Designing a minibinder against a cysteine dioxygenase family protein

Covering a protein surface means replacing the water around its polar groups while also fitting its nonpolar side chains. The site on this target, a cysteine dioxygenase family protein from a Vulcanimicrobiota bacterium, posed both problems: its strands were rich in hydrophobic residues, and neighboring loops carried charges of both signs. All structures and binding outcomes here were predicted computationally, not measured.

The target sequence: MIAEVEIDRIVAEQIARRSQWERRLPRRRTGYTRSRLLACDAYEVLALLWFPGAATPIHDHGDSYCATRVLAGELDVARYLRTDDGDDESKIAIRLVGRGAQRAGEGDALASARELHSVANPGFDEALSLHVYAPRYTTFGIYDESGVRIALAPSRYDAVLG

The starting 63-residue binder: MIRFTERAQEVLEQAAREGREVRNEDGEVAVLDADEAEIVFENNQYILVRSGDKVYEIPKEDF

Predicted complex (target, then binder):
Amino acid sequence: MIAEVEIDRIVAEQIARRSQWERRLPRRRTGYTRSRLLACDAYEVLALLWFPGAATPIHDHGDSYCATRVLAGELDVARYLRTDDGDDESKIAIRLVGRGAQRAGEGDALASARELHSVANPGFDEALSLHVYAPRYTTFGIYDESGVRIALAPSRYDAVLG
Amino acid sequence: MIRFTERAQEVLEQAAREGREVRNEDGEVAVLDADEAEIVFENNQYILVRSGDKVYEIPKEDF
């Protein structure tokens, strides 16, 4: 398990280098982009640029730890927990456990495969967030609001900067 | 109501028209019929399409 202090240090280092990587982020007028800033055996750090109206489905991060931090703009985040035993995919159940706006300096930690979220930018300005995944993950689950797993999706990047 | 972009629909139709072999997570290969397939997810890099009880990845290709 990666320590919270180490995540804060990792995030602070990338904030300090923001001017170096931010101008290299792919820009689109809709959706969101995922740009990997660095990776090692233990973790990866991504910058996500969220254009107005961008949204994710409800999803997990495989078995990886996910920590997020908003750097600019505002994101609407809904958090869910899996409440089933985990032994039968036909019995997946989820429960909404929190929803709110996150602004600069705010974020979440999702420590297990049972913690899910959805993220959206419902406003009129871009939003920017950093995401630390420990370890890196290759696939993630996508869920509908009733808890049905719609798909296992591959993790892909819009850009690899490090 | 879930909406996917016109581009996502074009990607599905082009892959089907070309007879493109596409893969699911288990590595199984299929050629899709656009009329019997349903887009279930889209991002900038790919779409996911359900055909029968399987889901396939179709990359979005640009020039």
């Amino acid at each position: 398990m990666i320590a919270e202090v180490e995540i804060d240090r990792i995030v602070a280092e990338q904030i300090a280098r923001r001017s170096q990587w931010e101008r290299r982020l792919p820009r689109r007028r809709t959706g969101y982009t995922r740009s990997r800033l660095l990776a090692c055996d233990a973790y990866e750090v991504l910058a996500l640029l969220w254009f107005p109206g961008a949204a994710t489905p409800i999803h997990d991060h495989g078995d990886s730890y996910c920590a997020t931090r908003v750097l600019a703009g505002e994101l609407d985040v809904a958090r869910y927990l899996r409440t089933d035993d985990g032994d039968d995919e036909s019995k997946i159940a989820i429960r909404l456990v929190g929803r709110g706006a996150q602004r600069a300096g705010e974020g979440d930690a999702l420590a297990s495969a049972r913690e899910l979220h959805s993220v959206a930018n419902p406003g009129f300005d871009e939003a920017l967030s950093l995401h630390v995944y420990a370890p890196r993950y290759t696939t993630f689950g996508i869920y509908d609001e009733s808890g049905v797993r719609i798909a296992l999706a591959p993790s892909r990047y819009d850009a690899v900067l490090g | 109501m879930i909406r996917f972009t016109e581009r996502a629909q074009e990607v599905l139709e082009q892959a089907a028209r070309e007879g493109r072999e596409v893969r699911n997570e288990d590595g199984e290969v299929a050629v899709l019929d656009a009329d019997e397939a349903e887009i279930v997810f889209e991002n900038n890099q790919y779409i996911l399409v359900r055909s029968g009880d399987k889901v396939y990845e179709i990359p979005k290709e640009d020039f």

Each mutant was built on the best design so far, called the template, and compared with it.

Mutant 1 combined V40Y and R50A. The binder's Val40 had packed against target Ile150, and its Arg50 had hydrogen-bonded to that residue's backbone. The modelled interface deteriorated sharply, and no reliable pose emerged. Tyrosine may have crowded the spot, or alanine may have cost the hydrogen bond.

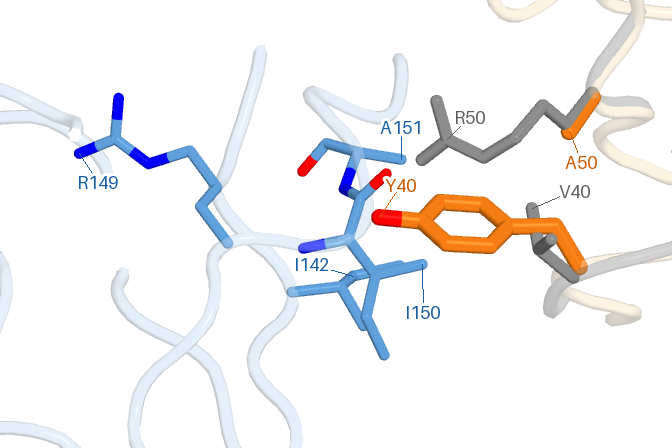
V40Y and R50A overlaid on the template pose near target Ile150 and Ala151, with old side chains gray, new ones orange and target residues blue. Only one of the repeated predictions is pictured each time, with dashes for its possible hydrogen bonds; the discussion ignores those that don't recur across predictions.

Mutant 2 carried E25L and N43S, both in binder loops. Glu25 had rested on target Leu152, while Asn43 had no lasting contact. This design ranked better and became the template. Leu25 reached both Leu152 and Pro154 of the target, and Ser43 stayed unengaged. Replacing a carboxylate with hydrocarbon plausibly suited that nonpolar patch, though neither mutation was tested alone.

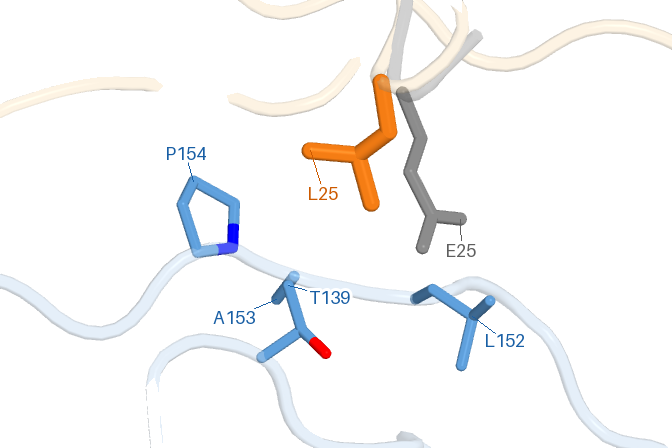
E25L beside target Thr139, Leu152, Ala153 and Pro154.

Mutant 3 made two strand mutations, L48F and V55I. The binder's Leu48 had covered target Ala153, and its Val55 had covered target Ala151. The pair was far inferior by the score and could not be placed with confidence. Both side chains had grown, perhaps too much for a close fit over two small alanines.

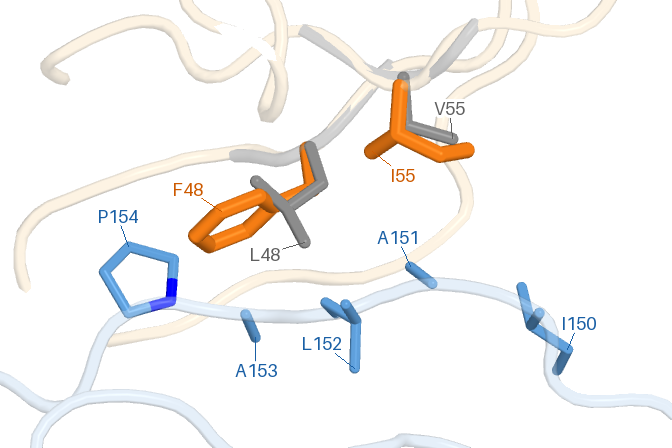
L48F and V55I overlaid on the template pose near target Ala151 and Ala153.

Mutant 4 introduced L25D and Q45N. Binder Leu25 had lain against target Leu152 and Pro154, while binder Gln45 had leaned on target Arg156 and hydrogen-bonded to target Asp158. It ranked much worse. Both new residues only grazed the target, and binder Ile2 lost contact with target Ala55. Aspartate probably suited the nonpolar patch poorly, and asparagine, one carbon shorter than glutamine, may have lacked the reach.

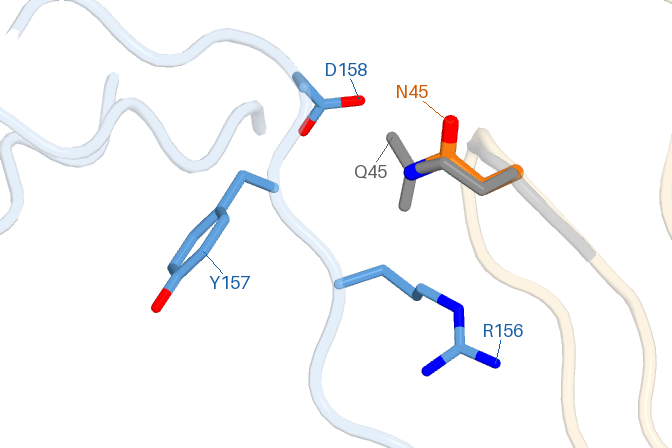
Q45N near target Arg156, Tyr157 and Asp158.

Mutant 5 paired Q45V with L48K, replacing the binder's hydrogen-bond partner for target Asp158 and its cover for target Ala153. It was expected to be a far weaker binder, and its position on the target was uncertain. Valine's side chain cannot hydrogen-bond, and lysine brought a charge to a nonpolar contact; either could have been responsible.

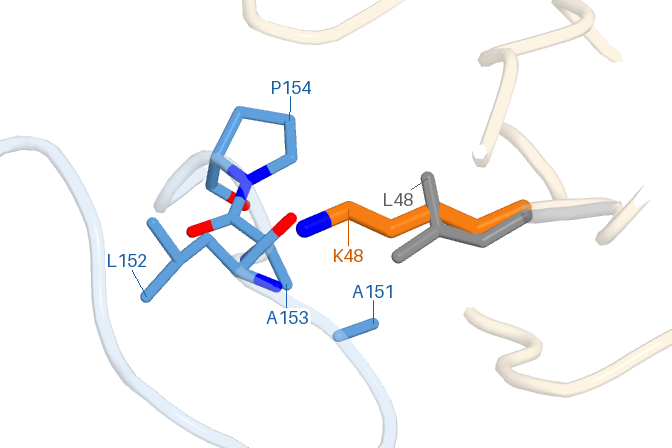
L48K overlaid on the template pose near target Ala151 through Pro154.

Mutant 6 tested I2K and L25F. In the template, binder Ile2 sat against the target loop of Ala55, Thr56 and Pro57, and Leu25 against target Leu152 and Pro154. The modelled interface deteriorated. Phe25 kept those partners and added target Thr139 and Ala153, but Lys2 made no lasting contact. Losing the loop contact may have outweighed the ring's wider coverage.

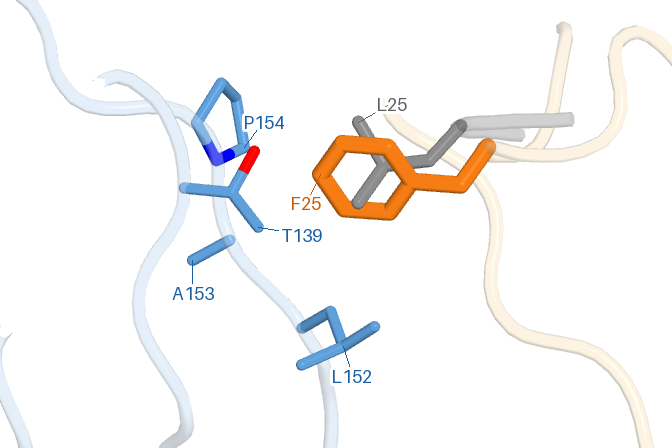
L25F beside target Thr139, Leu152, Ala153 and Pro154.

Mutant 7 changed one binder strand twice, with Y46I and L48I. Tyr46 had packed against target Pro154 and Arg156 and hydrogen-bonded to the Pro154 backbone; Leu48 had covered target Ala153. The design ranked far worse, with no dependable binding geometry. Isoleucine offered neither tyrosine's ring nor its hydroxyl, and its branching near the backbone may also have altered the fit at position 48.

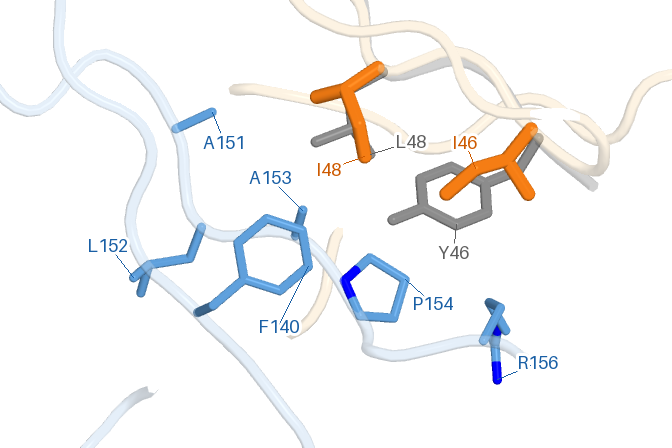
Y46I and L48I near target Phe140, Ala153, Pro154 and Arg156.

Mutant 8 combined I2T and E57R. Binder Ile2 had touched target Ala55 through Pro57, and binder Glu57 had formed a salt bridge with target Arg156. By the score it was greatly inferior, and no convincing complex formed. Charge reversal likely turned an attraction into a repulsion, although the smaller, more polar threonine may have contributed.

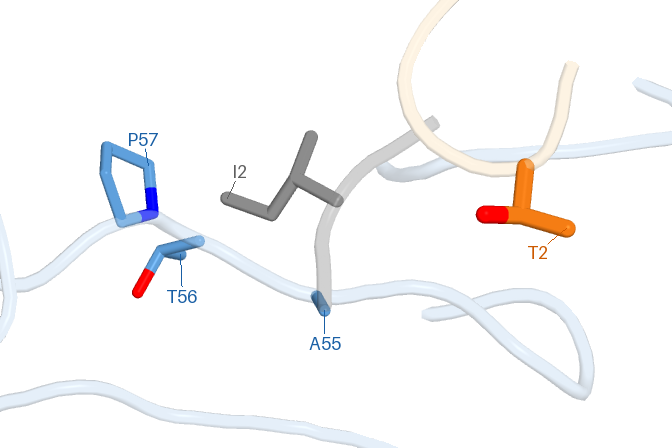
I2T overlaid on the template pose near target Ala55, Thr56 and Pro57.

Mutant 9 carried I2M and N44D. Binder Ile2 had contacted the target's Pro57 loop. Binder Asn44 had packed against target Arg28 and Asp158, hydrogen-bonding to both Asp158 and the backbone of target Tyr32. A much weaker binder was predicted, without a trustworthy pose. Aspartate keeps asparagine's shape but cannot donate side-chain hydrogen bonds, and its charge probably repelled Asp158. Methionine's share remained unknown.

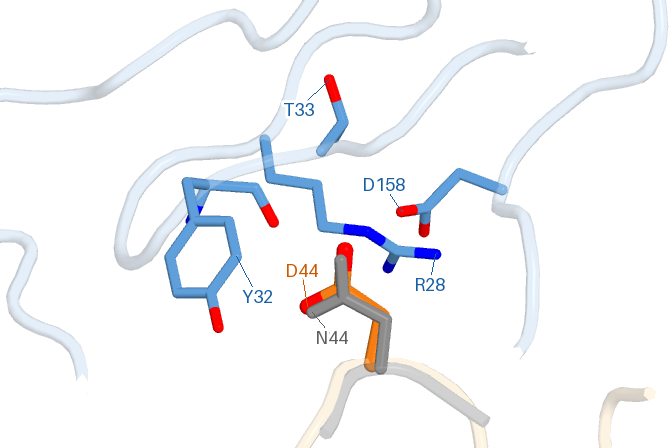
N44D overlaid on the template pose near target Arg28, Tyr32, Thr33 and Asp158.

Mutant 10 brought together I2N and Q45F, at the binder positions that had met the target's Pro57 loop and its Arg156 and Asp158, respectively. The modelled interface deteriorated badly. Asn2 found no regular partner, Phe45 lay against Asp158 without a hydrogen bond, and binder Phe41 lost target Phe140. Covering a carboxylate with a nonpolar ring was probably costly.

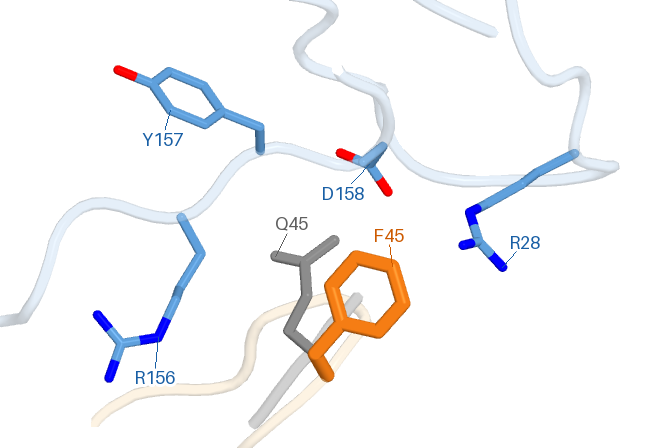
Q45F near target Arg28, Arg156, Tyr157 and Asp158.

Mutant 11 made the mutations I2L and R50Q. Binder Ile2 had rested on the target's Pro57 loop, and binder Arg50 had hydrogen-bonded to the backbone of target Ile150. It ranked worse. Neither replacement held a consistent contact, suggesting that side-chain shape mattered at position 2 and that glutamine lacked arginine's reach.

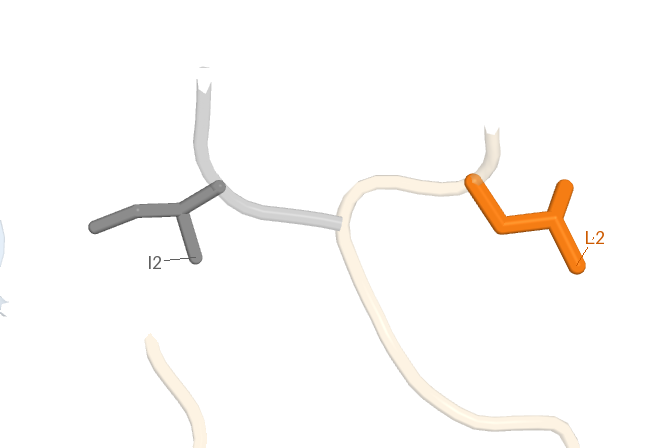
I2L with the template overlaid on the mutant's pose, and no target residue near enough to draw.

Mutant 12 paired L25M with F41V. Binder Leu25 had covered target Leu152 and Pro154, and binder Phe41 had spanned target Pro57, Phe140, Ile142 and Ala153. The result was far inferior by the score, and its placement was unreliable. Valine was probably too small to fill the ring's hydrophobic space, though methionine was not assessed separately.

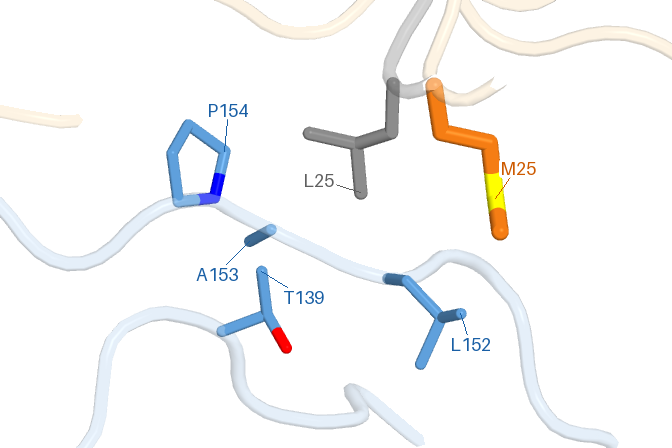
L25M overlaid on the template pose near target Thr139, Leu152, Ala153 and Pro154.

Mutant 13 tested L25I and N44F. Binder Leu25 had met target Leu152 and Pro154, and binder Asn44 had hydrogen-bonded to target Asp158 and the Tyr32 backbone. It ranked far worse. Ile25 traded Pro154 for target Thr139. Phe44 spread over target Arg28, Thr30 through Thr33, and Asp158, but made neither hydrogen bond. Elsewhere, the binder's Val40, Phe41 and Gln45 lost target Ile150, Phe140 and Arg156, respectively. The bulky ring may have shifted the whole binder.

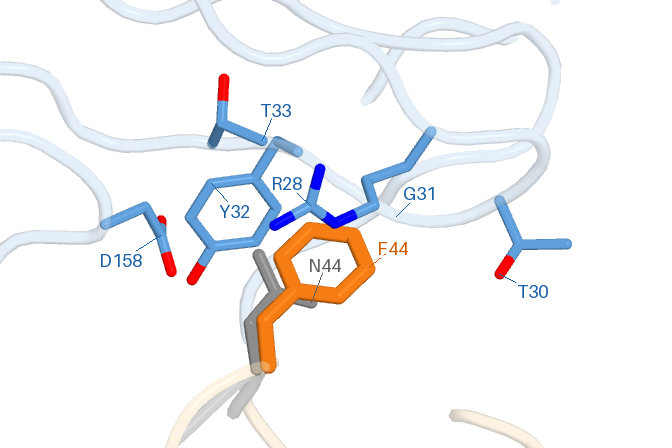
N44F among target Arg28, Thr30, Gly31, Tyr32, Thr33 and Asp158.

Mutant 14 replaced two binder valines through V40F and V55T. They had packed against target Ile150 and Ala151, respectively. The modelled interface deteriorated severely, leaving the pose unresolved. Phenylalanine, like tyrosine earlier, may have been too large at position 40, while threonine put a hydroxyl into a nonpolar contact.

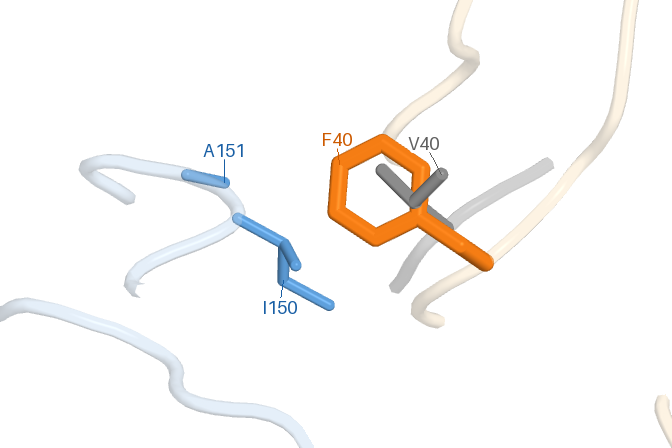
V40F near target Ile150 and Ala151.

Mutant 15 combined D26K, in a binder loop, with P59L, in a binder strand. Neither original residue had held a lasting contact with the target. This design was superior by the score and became the template. Lys26 remained unengaged and Leu59 only brushed target Arg156, so the contacts did not explain the gain. Removing a proline may have steadied the strand.

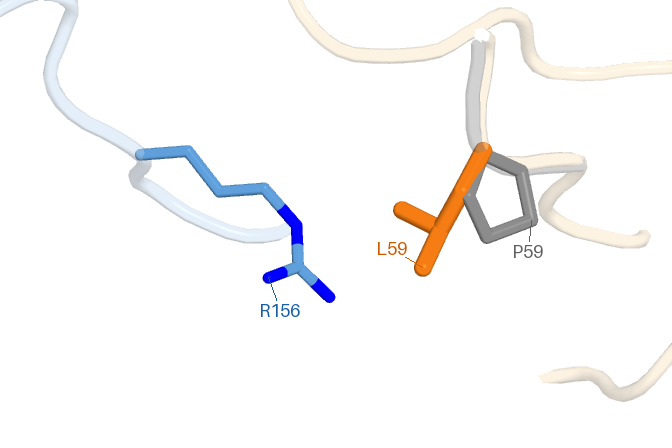
P59L near target Arg156.

Mutant 16 carried M1Y and Q45H. Binder Met1 had no regular partner, while binder Gln45 packed against target Arg156 and Asp158 and hydrogen-bonded to the latter. It was expected to be a much weaker binder. Tyr1 stayed unengaged, yet His45 kept glutamine's contacts and added a hydrogen bond to the backbone of target Tyr157. The contacts left this loss unexplained.

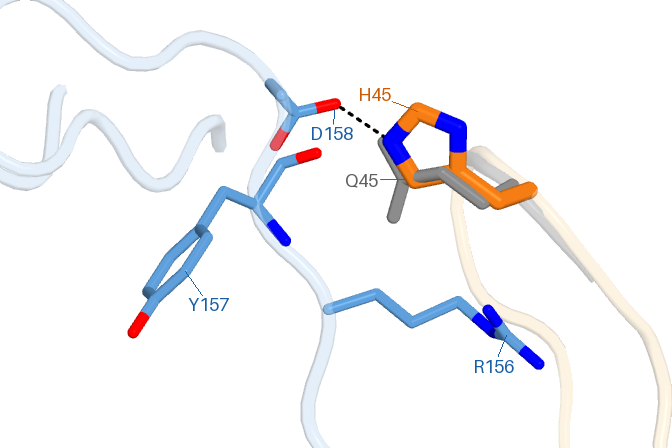
Q45H beside target Arg156, Tyr157 and Asp158.

The best design overall was mutant 15, carrying E25L, D26K, N43S and P59L. It ranked far better than the starting binder, and its interface was predicted with confidence.

Its sequence: MIRFTERAQEVLEQAAREGREVRNLKGEVAVLDADEAEIVFESNQYILVRSGDKVYEILKEDF

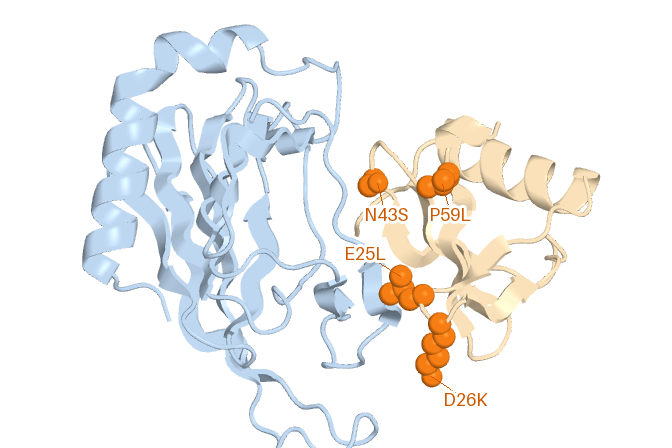
The final complex, with the target pale blue, the binder pale orange and side chains changed from the start as orange spheres.

Because mutations always came in pairs, each positional preference remained an inference. Along the target's strands, the predictions favored closely fitted hydrophobic side chains: binder Val40 on Ile150, Val55 on Ala151, Leu48 on Ala153 and Leu25 on Leu152 and Pro154. They also favored the binder's Phe41 ring against target Pro57 and Ile142, and its Ile2 against target Thr56 and Pro57.

For the target's polar groups, the predictions favored the binder's Asn44 and Gln45 amides at Asp158, with Asn44 also bonding to the Tyr32 backbone. Binder Tyr46 and Arg50 supplied hydrogen bonds to the target backbone at Pro154 and Ile150, and binder Glu57 paired with target Arg156.

The predictions argued against like charges facing each other, polar groups on the hydrophobic strand, extra bulk at binder positions 40 and 48, a small residue at 41, and rings in place of the two amides. Touching more of the target was not enough to earn a better rank.